Researcher: The target is a Paracoccaceae Cu-Zn superoxide dismutase: MMTCRTLCLALSLSAAPFGFAAAQTEVPFQAGSEAATGTAQLTPAKGGVLLGIKLEGMPPSSWLALHIHQNPACDHAGGHEAAGGHFNPGNVEHGWLSETGPHAGDLPNIRSDAEGRVEVEVFAPLVTWEAGEATIQGRALIVHAKADDYKTQPSGDAGKRLACAVIPAP

The starting minibinder is: NILEIMLRNIIRKIKQIKKAKKKIAKMRGKLGSPEGKRAMRQLRNMLLMLAQDIKSFIKSLLAA

This is the structural model for those sequences.
């Protein structure tokens, strides 16, 4: 180890000369009682965070709400209530179609296929990866049973919480 | 651990509400302005979110 430390170690420590590719963070969706499984890939990007969503065990052929929630806690037995409400550092109303929203945690609906699978990329423009008031780190991702109508308070009439993924704190 | 996370969030919101109330108290004569209306809406939303967080905390206690 110390022999490589002189020149080779210095070169390997600086071996990311191609610039750091934006690190992806993968978090698992907790399996619910409905056997929902999957992952979310979170990639820091200009103006927000890119989310890669892969899920199985969703209701088939359905539009499903996707939101970022306040707390980094998923509790299947409690219906994921520990995650709290939508991430809302601006303390505004819900919804992309409301006059006084949206929440920073509001996202477009996602679609399951006939087998209850989802594979989609979603951009989250109102959060950051970096530390700050709007950081997505230390939050949770939740998929709901129904579509977000983008205006009904406080959550778009999205229904129960089917899948939950913890995004670790920094 | 989960209950601790939820409780810390509640305490943080209470502190934020206290700050928001002080900000509004300093807006004497400006509460009808767009800025004043926005601050009042934000306080209302903070109170609603706190109530929801307390409800969720109680549900988690009962499920434990």
């Amino acid at each position: 180890m110390m022999t490589c430390r002189t020149l080779c170690l210095a070169l390997s420590l600086s071996a990311a000369p191609f610039g750091f590719a934006a690190a992806q963070t993968e978090v698992p969706f907790q399996a619910g009682s409905e056997a929902a499984t999957g992952t979310a890939q979170l990639t820091p990007a200009k103006g927000g965070v890119l989310l890669g969503i892969k899920l199985e065990g969703m209701p088939p052929s359905s539009w499903l709400a996707l939101h970022i929630h306040q707390n980094p806690a998923c509790d299947h037995a409690g219906g994921h209530e520990a995650a709290g409400g939508h991430f809302n550092p601006g303390n505004v109303e819900h919804g992309w179609l409301s006059e006084t929203g949206p929440h920073a945690g509001d996202l477009p609906n996602i679609r399951s296929d006939a087998e209850g699978r989802v594979e989609v990329e979603v951009f989250a423009p109102l959060v950051t990866w970096e530390a700050g008031e709007a950081t997505i780190q230390g939050r949770a991702l939740i998929v709901h049973a129904k579509a977000d109508d983008y205006k009904t308070q406080p959550s778009g009439d999205a229904g129960k919480r089917l899948a939950c993924a913890v995004i670790p704190a920094p | 651990n989960i209950l601790e996370i939820m409780l810390r969030n509640i305490i943080r919101k209470i502190k934020q509400i206290k700050k928001a109330k002080k900000k509004i108290a300093k807006m004497r004569g400006k509460l009808g302005s767009p800025e004043g209306k926005r601050a009042m809406r934000q306080l209302r939303n903070m109170l609603l979110m706190l109530a929801q967080d307390i409800k969720s905390f109680i549900k988690s206690l009962l499920a434990a």

Where do they meet?

Modeller: Mostly at target loops. Binder helix 1 touches target N71 and A82, while helix 2 runs from target T100 past E93, N91 and N88 to E81. All structures and binding effects here are computed predictions, not measurements.

Researcher: What does N45V/Q52E, on helix 2, do?

Modeller: It brings a predicted gain and becomes the working design. Binder V45 gives up asparagine's hydrogen bond to the target N91 backbone but still rests against N91 and V92, which may suit a nonpolar side chain. Binder E52 loses a faint contact with target P154. Either mutation could be responsible.

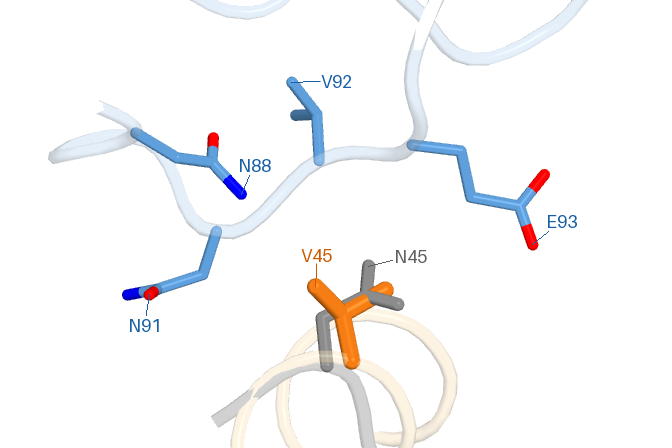
N45V near target N91 and V92, with the old side chain gray, the new orange and target residues blue. In every panel, a dashed line is a polar contact in that particular model; the text follows the consensus of the predictions, so the two can differ.

Researcher: And K13T/L48R, one on each helix?

Modeller: Another predicted gain, so both are kept. Binder T13 drops lysine's hydrogen bond to target N91, while the long R48 reaches target Q153 and P154, where leucine had no stable contact. That reach may help.

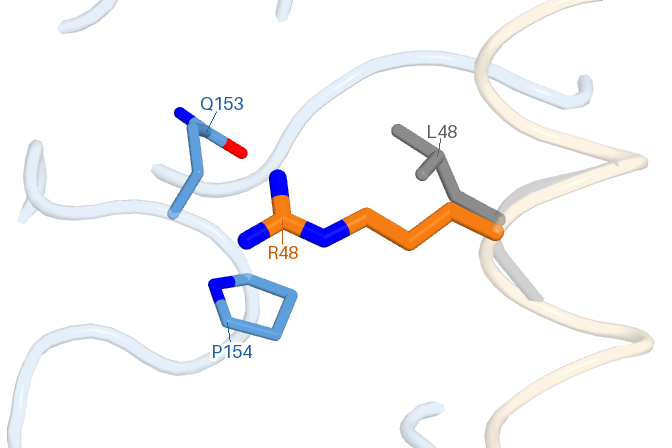
L48R near target Q153 and P154.

Researcher: How does I5R/R48Y fare?

Modeller: The predicted loss is large, and the working design stands. Binder I5 lay against target N71 and P72, and R48 against Q153 and P154. The new design cannot be placed reliably, so contacts cannot explain the loss.

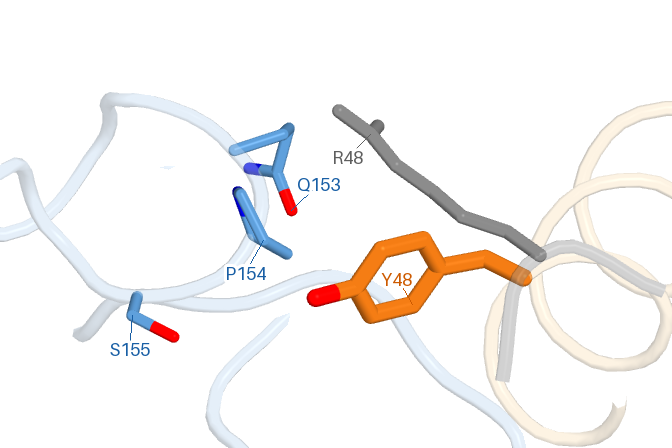
R48Y near target Q153, P154 and S155.

Researcher: What about I5V/D53N?

Modeller: Also a large predicted loss, and neither is retained. Valine shortens binder I5, and asparagine neutralizes D53, which grazed target G84 and G85. With the binding geometry uncertain, the cause stays open.

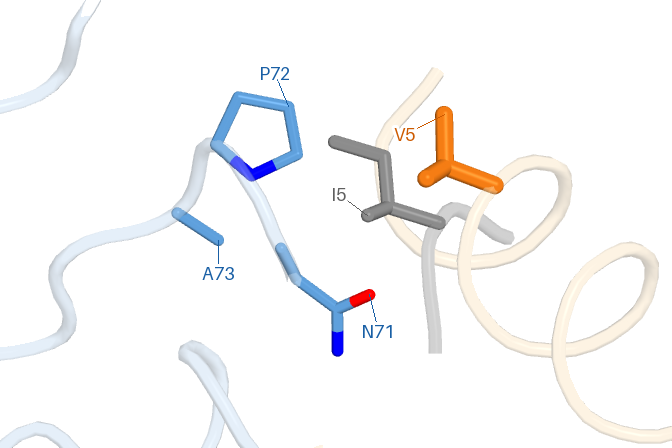
I5V near target N71, P72 and A73.

Researcher: What comes of M49E/S60V, on helix 2?

Modeller: A predicted gain makes this the working design. Binder E49 hydrogen-bonds to target N88, which methionine only leaned on. V60 nestles against target E81 and A82, whereas serine skimmed D75. Binder I2 also picks up target A73. Both the polar pairing and the nonpolar packing plausibly contribute.

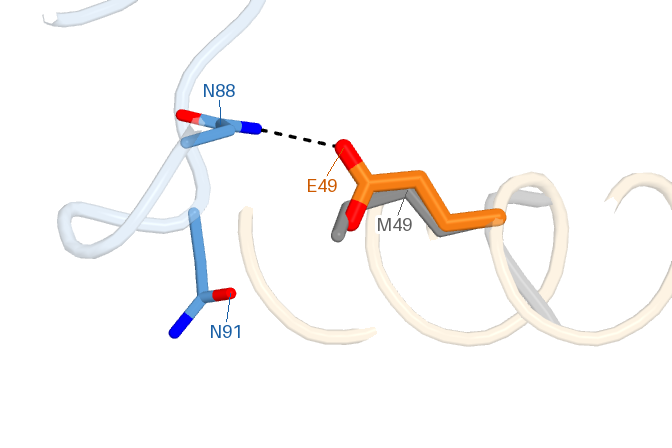
M49E near target N88 and N91.

Researcher: Suppose each helix takes an aspartate, with N9D/R41D?

Modeller: That gives a large predicted loss and is discarded. Binder D9 hydrogen-bonds to target N71 but leaves Q70, and D41 loses target T100, perhaps being too short. Binder I2 and I5 lose packing too, and E49's bond to target N88 disappears.

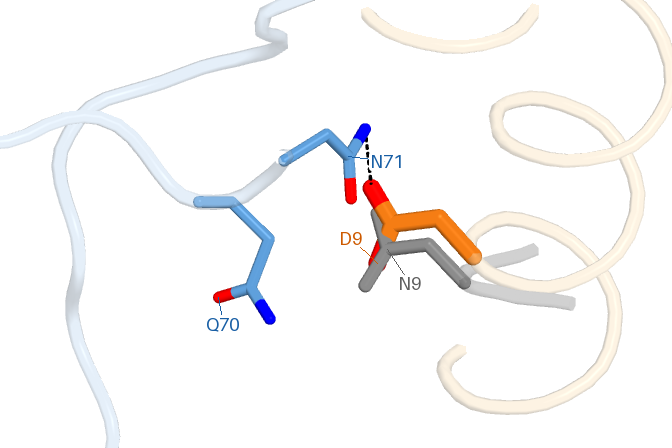
N9D near target Q70 and N71.

Researcher: And Q16G/R41L?

Modeller: Predicted binding is essentially unchanged, so the working design stays. Glycine removes binder Q16's marginal touch on target N91. L41 keeps target T100 and adds E93, suggesting that bulk here may matter more than positive charge.

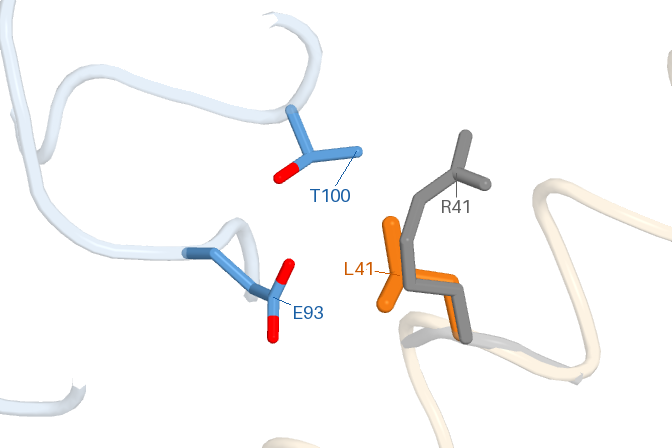
R41L near target E93 and T100.

Researcher: What if V45N/V60S restores those starting residues?

Modeller: Both valines stay, because the predicted loss is large. Binder N45 hydrogen-bonds to the target backbone at N91 and V92 but stops packing against V92. S60 abandons target E81 and A82 for a glancing contact with D75. Nonpolar packing seems worth more than the added bonds, though the two positions cannot be separated.

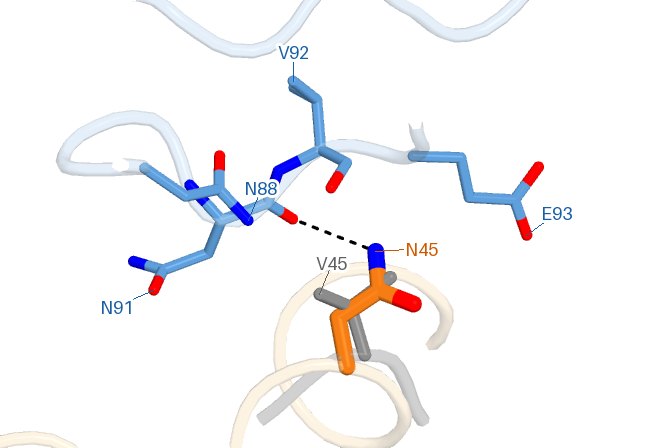
V45N near target N91 and V92.

Researcher: How about N9T/V60K?

Modeller: It is dropped after a large predicted loss. Binder T9 trades packing against target Q70 and N71 for a hydrogen bond to N71. K60 forms a salt bridge with target D75 but leaves E81 and A82. Lost packing may be the cost, along with repulsion as binder R12 nears target R139.

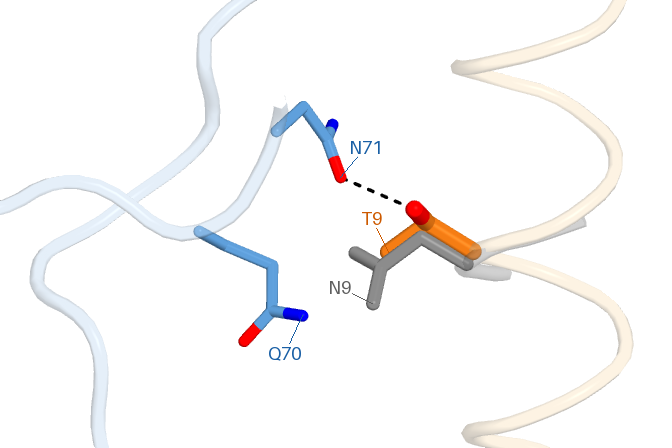
N9T near target Q70 and N71.

Researcher: What happens with the neighbouring mutations R48M/E49Q?

Modeller: They produce a predicted loss and are not kept. In the working design, binder R48 now forms a salt bridge with target E93, and E49 bonds to target N88. Neither neutral replacement holds a contact. Binder R44 takes over E93, apparently without making up the difference.

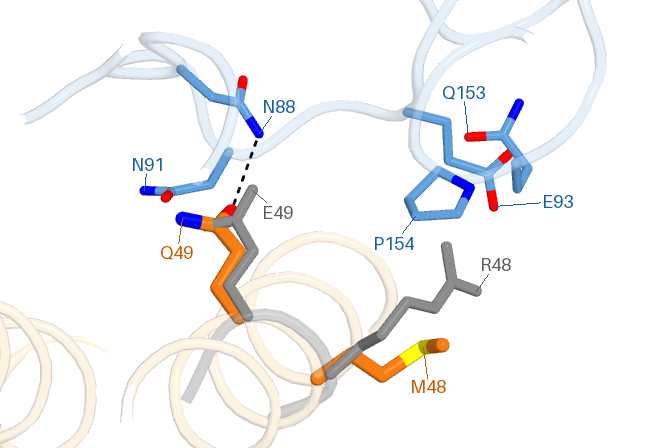
R48M/E49Q near target N88, E93, Q153 and P154.

Researcher: And N9D/S56R?

Modeller: The prediction is about level, so neither is adopted. Binder D9 keeps target Q70 and N71 this time. R56 replaces serine's hydrogen bond to target E81 with a salt bridge and touches G84, but approaches the target's positive R161. Attraction and repulsion may cancel.

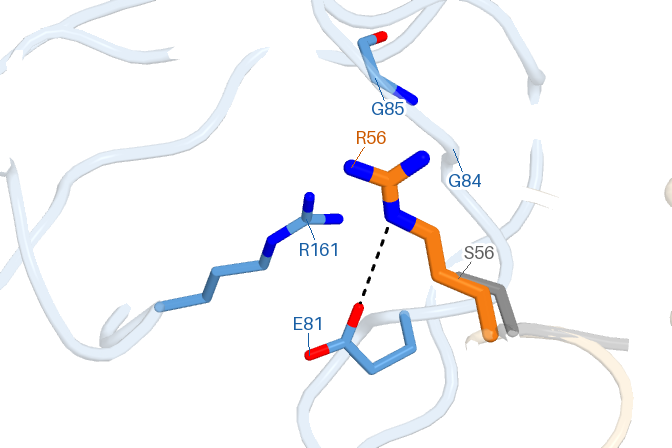
S56R near target E81, G84 and R161.

Researcher: What does E49L/S56I do on helix 2?

Modeller: A large predicted loss rules it out. Neither side chain can hydrogen-bond, so the bonds to target N88 and E81 vanish. Binder L49 only brushes target N88 and N91, while I56 settles against A82, and helix 1's contacts shift. At least one of these positions probably needs polarity.

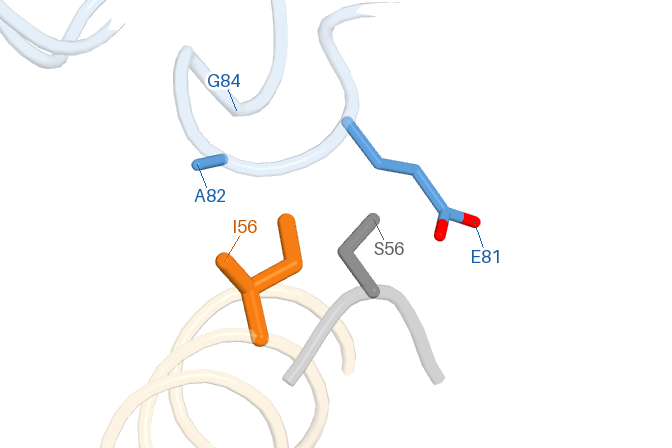
S56I near target E81, A82 and G84.

Researcher: Near the start of helix 1, what about I2F/M6N?

Modeller: It shows a predicted loss and is set aside. Binder F2 extends beyond target A73 to C74, D75 and A82, and N6 still touches A82. However, binder I5 slips off target P72, and N9 off Q70. The ring may displace its neighbours, or polar asparagine may suit alanine's methyl group less than methionine does.

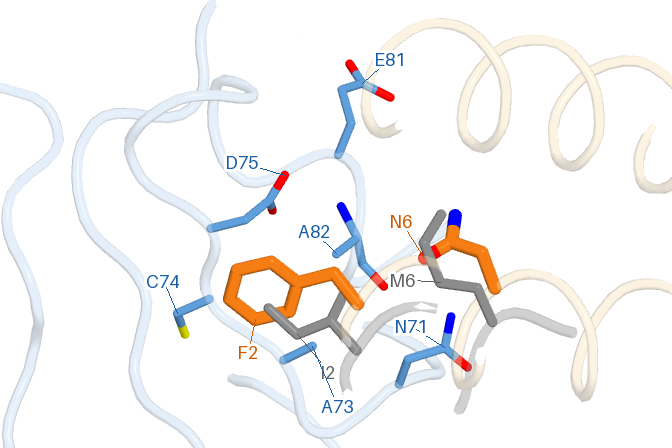
I2F/M6N near target A73, C74, D75 and A82.

Researcher: And moving the arginine along helix 2, with R48A/E52R?

Modeller: There is no appreciable predicted change, and the working design remains. Binder A48 loses the salt bridge to target E93, while R52 gains contact with target P154. Either that bridge is dispensable or the new contact compensates.

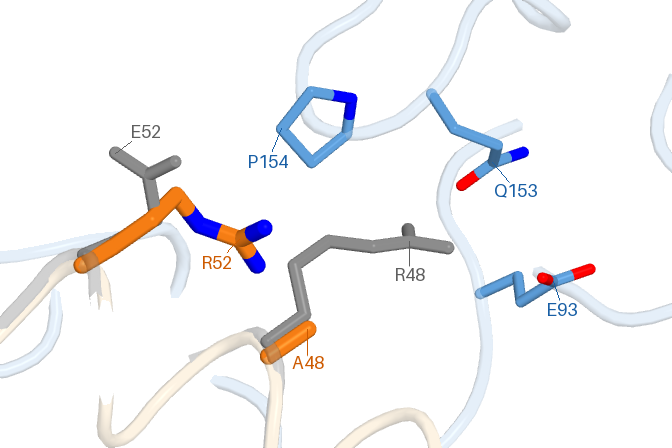
R48A/E52R near target E93, Q153 and P154.

Researcher: How does I5L/R41A compare?

Modeller: It comes out as a predicted loss, so neither carries forward. Binder L5 preserves isoleucine's contacts with target N71 and P72, whereas A41 no longer reaches target T100. That points toward the truncation, although leucine's different shape could also matter.

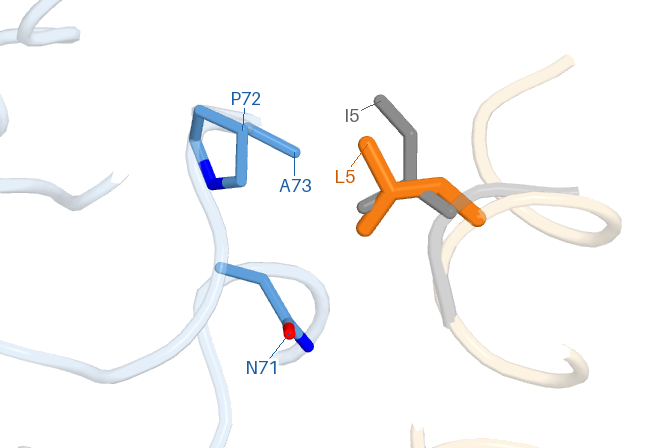
I5L near target N71, P72 and A73.

Researcher: What about M6W/N9D, on helix 1?

Modeller: The pair incurs a large predicted loss and is left out. Binder W6 touches target E81 as well as A82, while V60 loses A82, suggesting crowding by the bulky ring. D9 swaps packing against target Q70 for a hydrogen bond. N9D also appears in a level design, so its share is unclear.

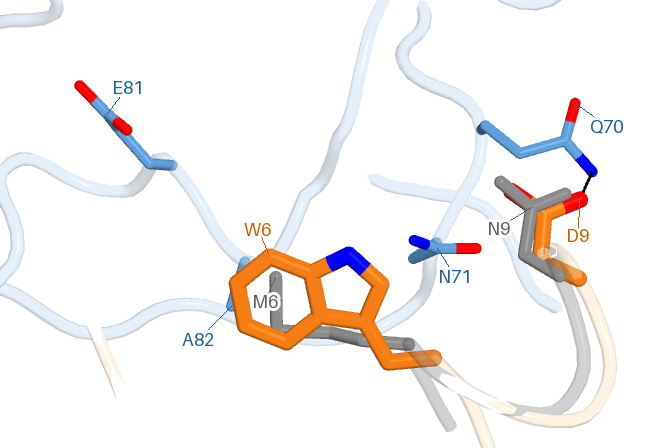
M6W/N9D near target Q70, N71, E81 and A82.

Researcher: Which design is best overall?

Modeller: The one carrying K13T/N45V/L48R/M49E/Q52E/S60V, with a large predicted gain over the start and a confidently modelled interface: NILEIMLRNIIRTIKQIKKAKKKIAKMRGKLGSPEGKRAMRQLRVMLRELAEDIKSFIKVLLAA

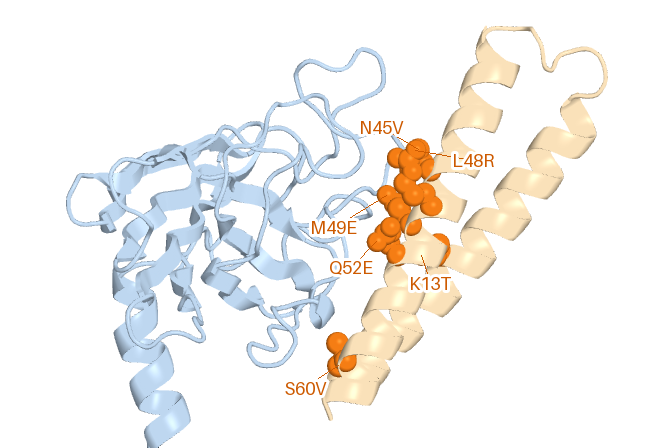
The final complex, with the target pale blue, the binder pale orange and side chains that differ from the start as orange spheres.

Researcher: What does this target want from a binder?

Modeller: Because mutations come in pairs, individual preferences are inferences. On binder helix 2, the predictions favor compact nonpolar residues at 45, against target N91 and V92, and at 60, against E81 and A82. They favor polar partners between them: binder E49 for target N88, and S56, alongside K59, for target E81. Binder position 41 seems to need enough length to reach target T100, while R48's bridge looks replaceable. Binder Q42 and M46 also contact target N91, but are untested.

On helix 1, the predictions favor moderately sized hydrophobic residues, I2, I5 and M6, against target A73, P72 and A82 respectively, with binder N9 resting on target Q70 and N71. They disfavor aromatic bulk crowding target A82, hydrophobic replacement of the binder's polar pair at 49 and 56, and new hydrogen bonds or salt bridges that come at the expense of packing.